Mutating a helical minibinder against a fibronectin type-III domain

The starting design is a 93-residue minibinder that lays its first helix across the strands and loops of its target, a fibronectin type-III domain-containing protein from Bacilli.

Starting design: DLNLEGLSPDEREDAINDFLNDILEPLVRRLAQLRRRKAFNEQVIRELRRQFPRNDRIVQRLIRILKRIIRRIERQMARVRRQIAGVRALMAQ

Target: MLKLHPNAPQKPAIPTNLTGTTTVTQANLTWDDAAGATNYSIYRDGEKVGDSAIASYKDTNLTADTEYSYQVTATNESGESDKSTELKLKTSAGSGK

The two are predicted to dock like this:
């Protein structure tokens, strides 16, 4: 029987290619799946705002015409990766203005 | 599925975004599944090379089969990436 031995336990790779789009109140983020990740943590302006089991996240209840800075980490049972490069997105100004 | 009747311009933008996100999420899940399948096959190749002599004809034939499977997975991933890019281009409008 072929033996498949995992490498030594380690935290996941840092997520890459973080990109996104915005509406007036929402931001949609996607990134490349990180090796070793079982989950992802999403940070907005330095604060954790959510988790996702897949390489995508929809942020909601944002303020119109406002710039937000996003970073993502990958997590598994061994720990949390360093944060991705920063993605700055600006929500749309809404039609009321 | 998608009804824009009676919505303000801002509400319409959000509704379109929700609809496109519903299309996007299964594509992202499929891409992650394909990446995992590719990684598994790559691991099998590494273990075959570690556990058996390089001149083992049966093992080398198996490695060639696994490489063909990996190339097929890579083509499937490229298709899914194009679909994701298309959905995101629509979101940017």
């Amino acid at each position: 029987m072929l033996k498949l031995h995992p490498n030594a336990p380690q935290k996941p790779a840092i997520p890459t290619n973080l990109t996104g789009t915005t509406t007036v109140t929402q931001a949609n983020l996607t990134w490349d799946d990180a090796a070793g990740a079982t989950n992802y943590s999403i940070y907005r302006d330095g604060e954790k705002v959510g988790d996702s089991a897949i390489a995508s996240y929809k942020d909601t209840n944002l303020t119109a015409d406002t710039e937000y800075s996003y970073q993502v980490t990958a997590t598994n049972e061994s720990g949390e990766s360093d944060k991705s490069t920063e993605l700055k997105l600006k929500t749309s100004a809404g039609s009321g203005k | 599925d998608l009804n824009l009747e009676g919505l303000s311009p801002d509400e319409r933008e959000d509704a379109i975004n929700d609809f496109l996100n519903d299309i996007l999420e299964p594509l992202v899940r499929r891409l992650a599944q394909l990446r995992r399948r590719k990684a598994f096959n790559e691991q099998v190749i590494r273990e075959l090379r570690r556990q058996f002599p390089r001149n083992d004809r049966i093992v080398q034939r198996l490695i060639r089969i696994l490489k063909r499977i990996i190339r097929r997975i890579e083509r499937q991933m490229a298709r899914v990436r194009r679909q994701i890019a298309g959905v995101r281009a629509l979101m940017a409008q």

Early in the binder's helix 1, polar side chains meet target Thr23 to Asn28. The middle of that helix crosses target Ile54 to Ser56 and the acidic pair Asp32 and Asp33, and its far end rests against target Leu2 and Leu4. Helix 2 adds contacts around target Thr30.

All structures and binding effects here are computed and, however reasonable they look, have not been measured. Each variant is compared with the parent sequence, meaning the best design so far. Residues belong to the binder unless labelled as the target's.

1. Q: Val28, midway along helix 1, rests on target Ala55 and Ser56. What does Val28His do? A: It is predicted to weaken binding. Histidine adds a hydrogen bond to target Thr30 and reaches target Ile54, but the binder shifts, and Asp10 and Glu13 lose contacts. The rigid ring may fit awkwardly here.

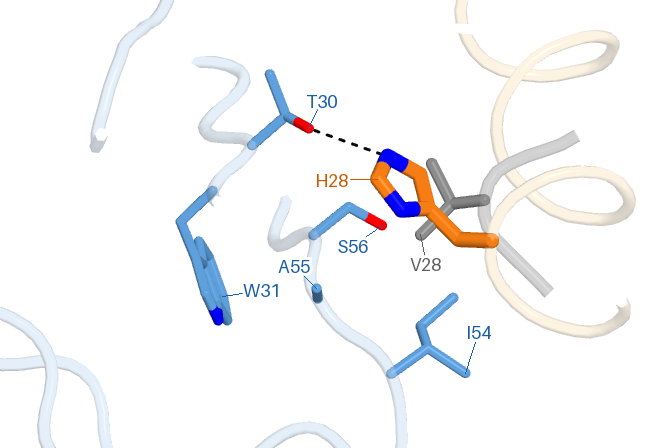
Val28His is shown with the old side chain gray, the new one orange and target residues, including Thr30, Ile54, Ala55 and Ser56, blue. In every panel, a dashed line is a polar contact in that particular model; the text follows the consensus of the predictions, so the two can differ.

2. Q: In helix 1, Arg29 lies against target Ile54, while Arg35 touches target Asp33 and forms a salt bridge with target Asp32. How does Arg29Asn with Arg35His fare? A: The variant scores below the parent sequence. Asn29 keeps its partner, but His35 only grazes target Asp33. Losing the charge pairing is a plausible cause, though neither mutation is tested alone.

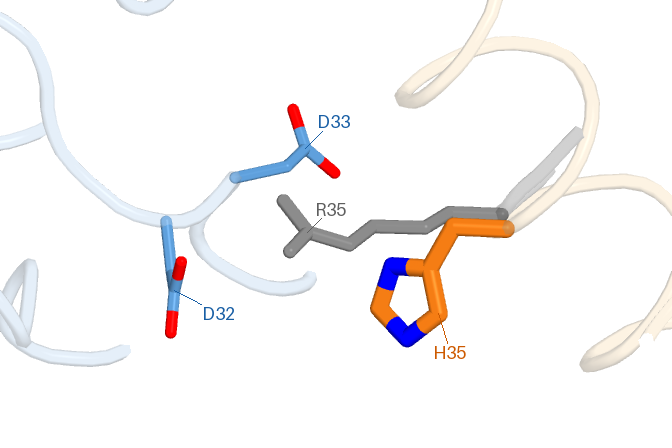
Arg35His is shown beside target Asp32 and Asp33.

3. Q: Asp14, early in helix 1, hydrogen-bonds to target Thr23 and Thr25 and touches target Gln26. What follows from Asp14Met together with Arg29Lys, at the contact with target Ile54? A: The variant is much less likely to bind, by the model. No reliable placement emerges. Methionine cannot reproduce aspartate's hydrogen bonds, which may contribute.

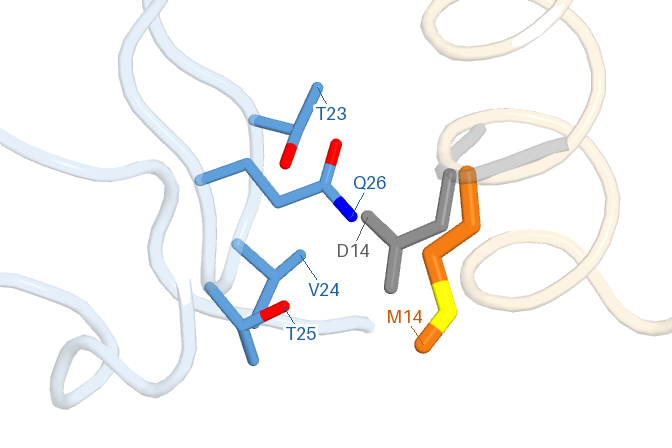
Asp14Met is overlaid on the parent's pose near target Thr23, Thr25 and Gln26.

4. Q: In helix 1, Asp10 touches target Val24 and Gly94 and hydrogen-bonds to target Ser95, while Leu24 skims target Thr30 and Ser56. What is the effect of Asp10Glu with Leu24Arg? A: The pair is expected to reduce affinity. Arg24 settles on target Thr30, but Glu10 holds target Ser95 only by its backbone, and Arg35 loses its salt bridge to target Asp32. These losses may outweigh the added contact.

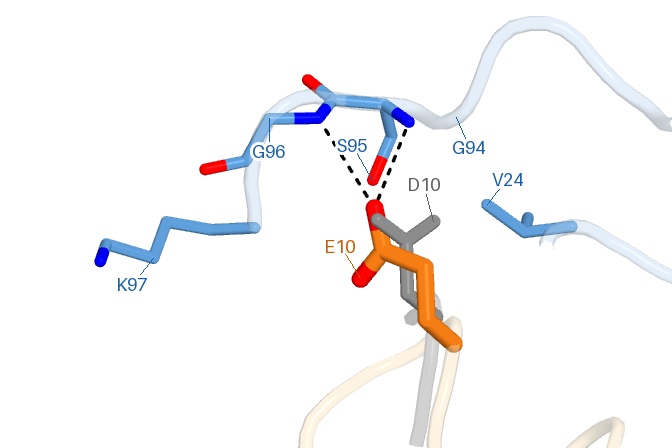
Asp10Glu appears with target Val24, Gly94 and Ser95.

5. Q: Arg88 in helix 2 lies on target Thr19 and hydrogen-bonds to target Thr30 and the Gly20 backbone. What happens when Arg88Leu accompanies Asp10Gln, beside target Ser95? A: The combination is predicted to be deleterious. Leu88 still touches target Thr30 and makes a backbone hydrogen bond with target Thr21, but Gln10 hardly engages and Asp14 loses its bond to target Thr23. A thinner polar network may be responsible.

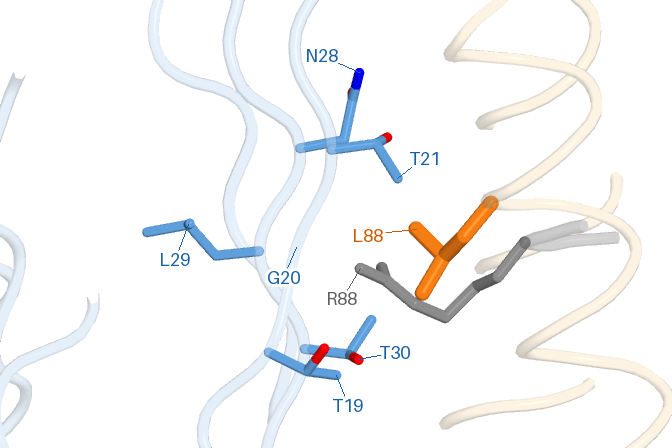
Arg88Leu is drawn among target Thr19, Gly20, Thr21 and Thr30.

6. Q: Asn21 in helix 1 brushes target Asn28, Ser56 and Lys58, and Asp10 bonds to target Ser95. How does Asp10Met with Asn21Thr compare? A: It scores far below the parent sequence, and its position on the target is uncertain. Methionine gives up aspartate's hydrogen bonding, and beta-branched threonine suits helices poorly, so either could contribute.

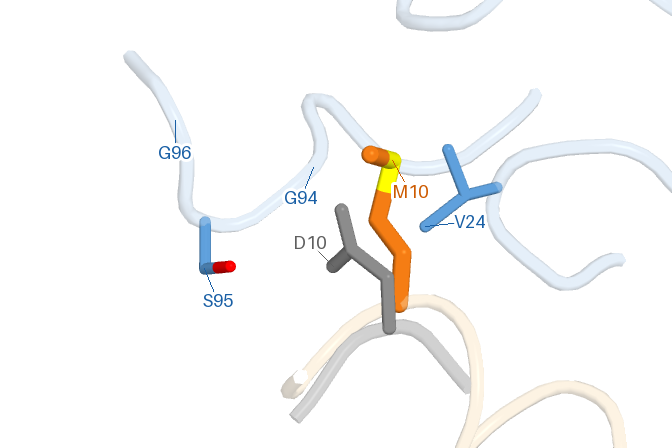
Asp10Met is superimposed on the parent's pose beside target Val24, Gly94 and Ser95.

7. Q: Arg50, late in helix 1, lightly touches target His5. What results from combining Arg50Ser with Val28His, over target Ala55 and Ser56? A: The mutations are predicted to weaken binding, and the model settles on no dependable arrangement. Val28His is unfavorable alone and may account for this, leaving the role of Ser50 unclear.

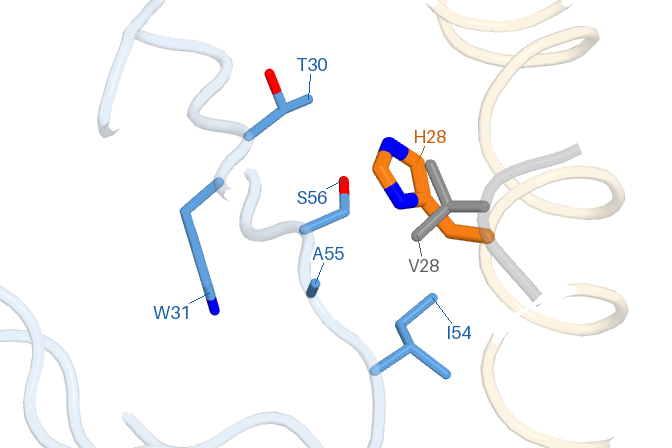
Val28His is shown near target Thr30, Ile54, Ala55 and Ser56.

8. Q: Leu24 sits at the edge of contact with target Thr30 and Ser56, and Arg29 leans on target Ile54. What do Leu24Ala and Arg29Leu do together? A: They are expected to reduce affinity sharply. The binder cannot be placed with confidence, so contacts offer no explanation. Although leucine looks like a natural partner for isoleucine, that does not ensure a good fit.

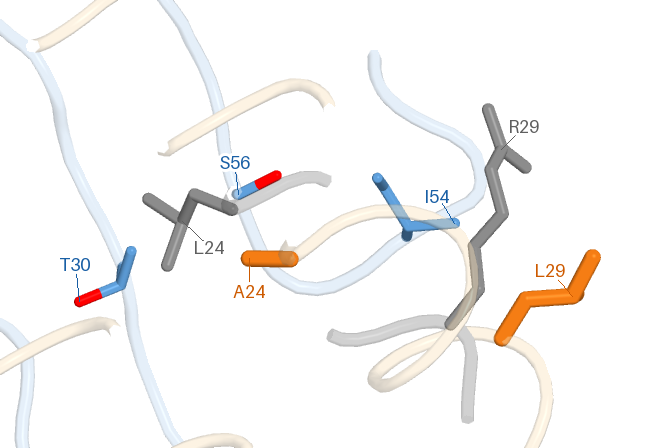
Arg29Leu and Leu24Ala appear with target Thr30, Ile54 and Ser56.

9. Q: Arg35 pairs with target Asp32, and Gln51, late in helix 1, hydrogen-bonds to the backbone of target Lys3. What comes of Arg35Asp with Gln51Leu? A: This variant is predicted to be strongly deleterious and has no trustworthy pose. Repulsion between Asp35 and the target's acidic loop is a likely factor, although leucine also forfeits glutamine's hydrogen bond.

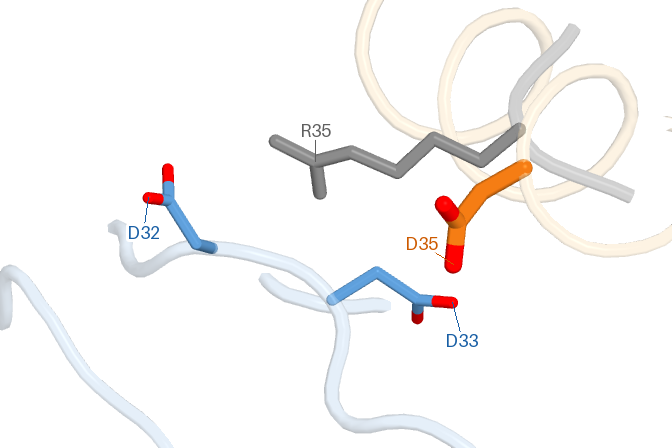
Arg35Asp is drawn next to target Asp32 and Asp33.

10. Q: Glu47 in helix 1 rests on target Leu4, and Ala92 in helix 2 just reaches target Thr21. How does Glu47Arg with Ala92Gly fare? A: By the model, it is far less likely to bind, and its docking is unresolved. Arginine might be repelled by target Lys3, and glycine might fray the helix end, but no contacts confirm either idea.

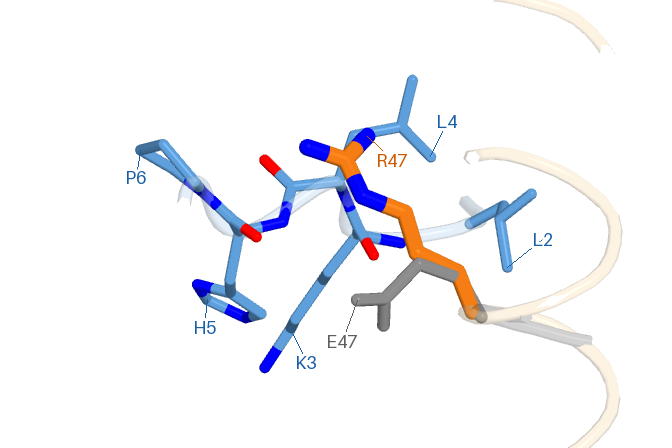
Glu47Arg is laid onto the parent's pose near target Lys3, Leu4 and His5.

11. Q: Glu13 in helix 1 touches target Thr23, and Arg88 bonds to target Gly20 and Thr30. What is the effect of Glu13Leu with Arg88Leu? A: The pair is predicted to be roughly neutral and is not kept. Leu13 scarcely meets target Thr23, and Leu88 lies on target Thr30 without hydrogen bonds. Unless the mutations offset each other, arginine's bonds seem dispensable, casting suspicion on Asp10Gln in variant 5.

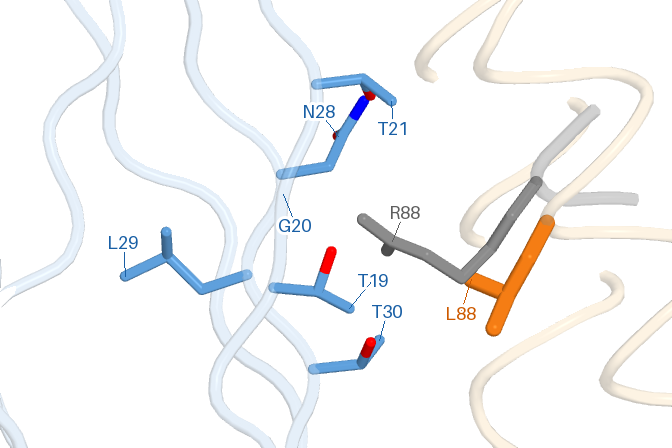
Arg88Leu is shown with target Thr19, Gly20 and Thr30.

12. Q: Asp14 bonds to target Thr23 and Thr25, and Asn21 lies loosely by target Asn28. What happens with Asp14Gln and Asn21Ser? A: Together they are predicted to weaken binding greatly, leaving no well-defined complex. Both replacements are polar, so polarity alone appears insufficient. Aspartate's length or charge may matter at position 14, or serine may be too small at 21.

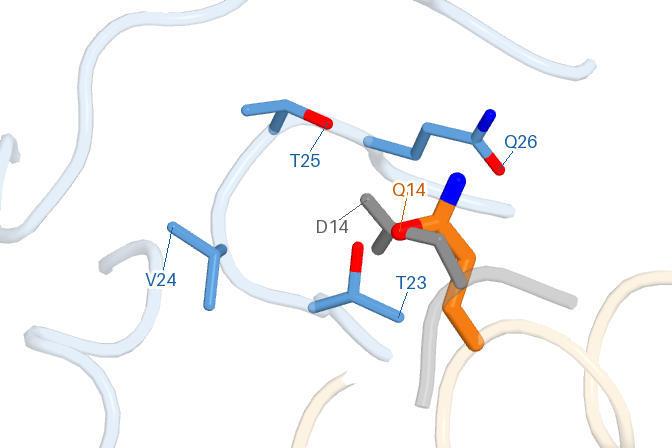
Asp14Gln appears beside target Thr23, Thr25 and Gln26.

13. Q: What does Glu13His do alone, where glutamate lies against target Thr23? A: It scores below the parent sequence. His13 keeps that contact, and Gln43 gains a hydrogen bond to the backbone of target His5. The contacts do not explain the decline.

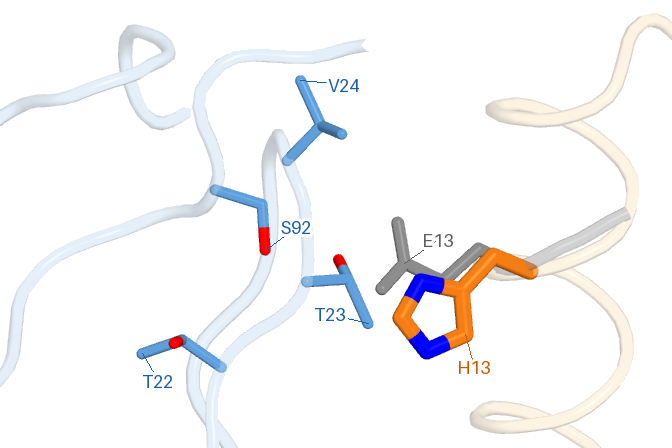
Glu13His is drawn with target Thr22, Thr23 and Val24.

14. Q: Val28Leu lengthens the hydrophobic side chain resting on target Ala55 and Ser56. How does it compare? A: It is expected to reduce affinity greatly, and no credible placement is found. Since this is the only mutation, position 28 is evidently sensitive. Leucine's forked, nonpolar tip may crowd the surface while offering no hydrogen bond.

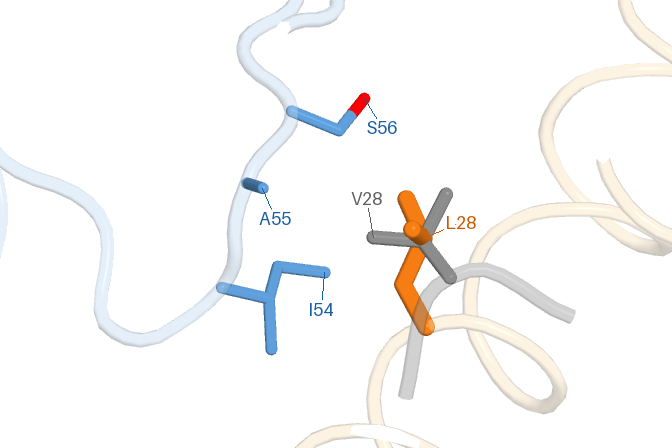
Val28Leu is shown against target Ile54, Ala55 and Ser56.

15. Q: Val28Gln puts an amide at the same contact with target Ala55 and Ser56. How does it compare? A: It is predicted to strengthen binding and becomes the parent sequence. Gln28 lies against target Ile54 and Ala55 and hydrogen-bonds to the latter's backbone. The binder shifts, bringing Asn17, Asn21 and Leu31 onto target Thr21, Asn28 and Asp33, respectively, while Asp10 and Glu13 lose contacts. Histidine causes similar changes elsewhere, so the flexible amide and its backbone bond probably make the difference.

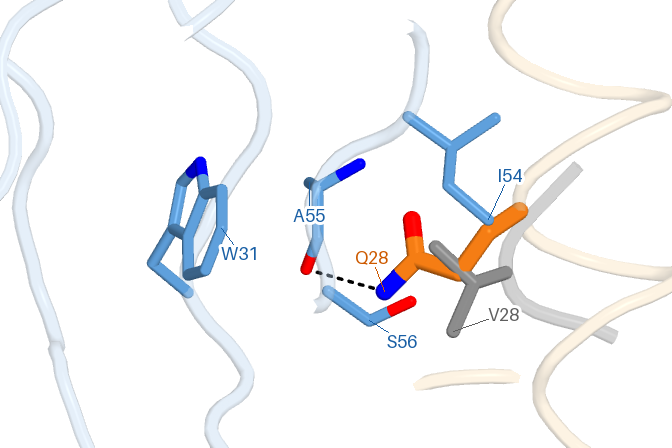
Val28Gln is shown against target Trp31, Ile54, Ala55 and Ser56.

16. Q: Gln28 now bonds to the backbone of target Ala55, and Arg81 in helix 2 forms a salt bridge with target Asp33. What follows from Gln28Glu with Arg81Asp? A: The variant scores far below the new parent sequence. The binder moves, Glu28 touches only target Ile54, and Asp81 has no lasting partner. Both mutations may contribute, since glutamate cannot donate a hydrogen bond as glutamine can, and aspartate cannot form a salt bridge with another acid.

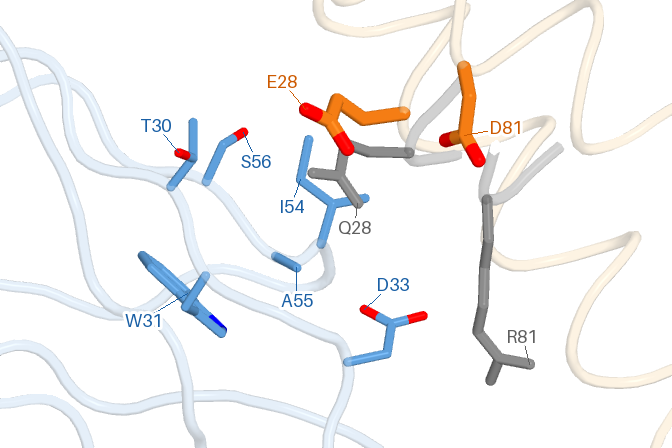
Gln28Glu and Arg81Asp appear with target Asp33, Ile54 and Ala55.

17. Q: In this parent sequence, Glu47 rests on target Leu2 while Arg81 pairs with target Asp33. What do Glu47Gly and Arg81Lys do? A: They make the design less likely to bind, by the model. Gly47 only skims target Leu2 and Lys3, and Lys81 makes no consistent contact despite its positive charge. Lysine may lack the necessary reach, and glycine may loosen the helix.

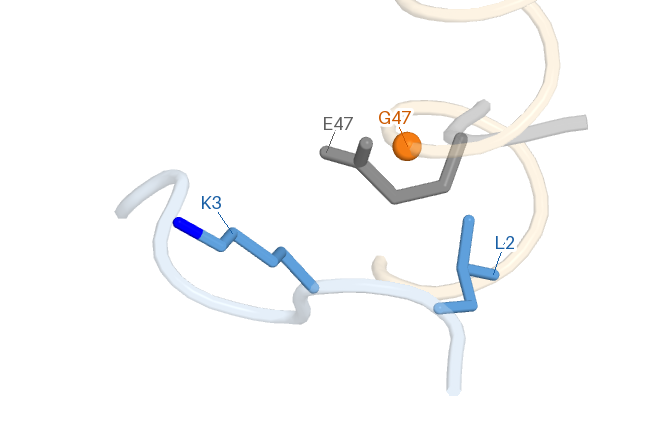
Glu47Gly is drawn beside target Leu2 and Lys3.

18. Q: Asn21 lies against target Asn28, and Glu47 against target Leu2. What results from Asn21Met with Glu47Ala? A: The pair is expected to enhance affinity, and both mutations join Gln28 in the parent sequence. Each position keeps its partner. Asp18 gains a salt bridge with target Lys58 and Gln51 settles against target Lys3, while Val44 leaves target Leu4. Methionine and alanine both favor helices and offer nonpolar surface, which may help, but their shares cannot be separated.

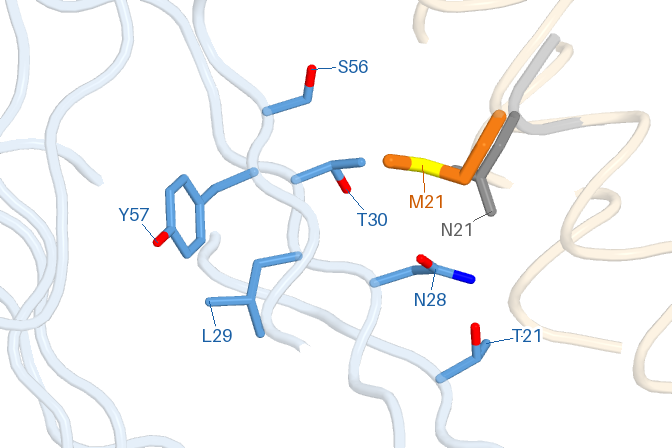
Asn21Met is shown among target Thr21, Asn28, Thr30 and Ser56.

19. Q: Asp18 in helix 1 hydrogen-bonds to target Asn28 and pairs with target Lys58, while Gln93, at the binder's tail, has no regular contact. What is the effect of Asp18Asn with Gln93Asn? A: The combination is predicted to be beneficial, and both are kept. Asn18 retains the hydrogen bond without the salt bridge, and Asn93 stays free. A neutral amide seems sufficient at position 18, though the contacts do not account for the gain.

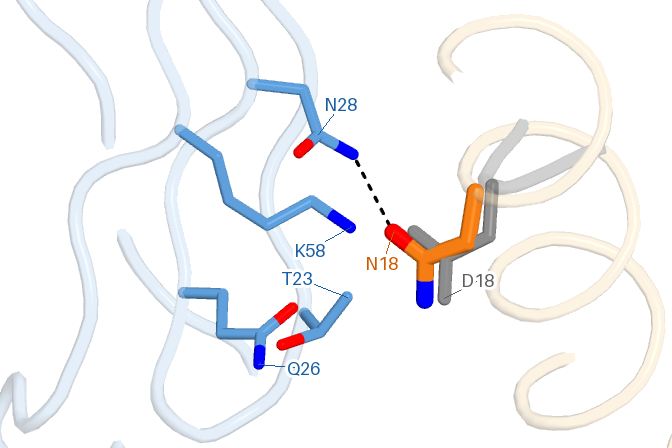
Asp18Asn appears with target Gln26, Asn28 and Lys58.

The best design overall carries Asp18Asn, Asn21Met, Val28Gln, Glu47Ala and Gln93Asn. It scores far above the starting design, and its interface is predicted with confidence.

Final sequence: DLNLEGLSPDEREDAINNFLMDILEPLQRRLAQLRRRKAFNEQVIRALRRQFPRNDRIVQRLIRILKRIIRRIERQMARVRRQIAGVRALMAN

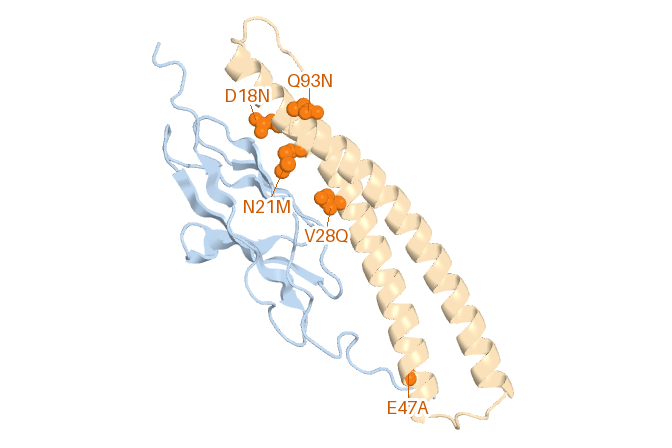
The whole final complex shows the target in pale blue and the binder in pale orange, with side chains that differ from the start as orange spheres.

For this target, the predictions favor a long helix that matches each patch it crosses. The clearest preference is glutamine at position 28, bonding to the backbone of target Ala55. Histidine and especially leucine are disfavored there, and glutamate fares poorly alongside Arg81Asp.

Most other preferences rest on paired mutations or contacts alone and are less certain. Around target Thr23 and Asn28, the predictions favor keeping Asp14, with an amide at 18 and methionine at 21. The target's acidic Asp32 and Asp33 suit arginines: Arg35, Arg81 and Arg88 all form salt bridges there in the final model, although Arg88 appears replaceable in the starting design. Target Leu2 and Leu4 take nonpolar partners in Phe40, Ala47 and Leu48, while Gln43 and Gln51 hydrogen-bond to the neighboring target backbone.

The predictions argue against acids at 35 or 81, glycine or arginine at 47, serine or threonine at 21, and histidine at 13. They also discourage judging a mutation by added contacts alone, since a variant can gain a hydrogen bond and still be predicted to bind more weakly.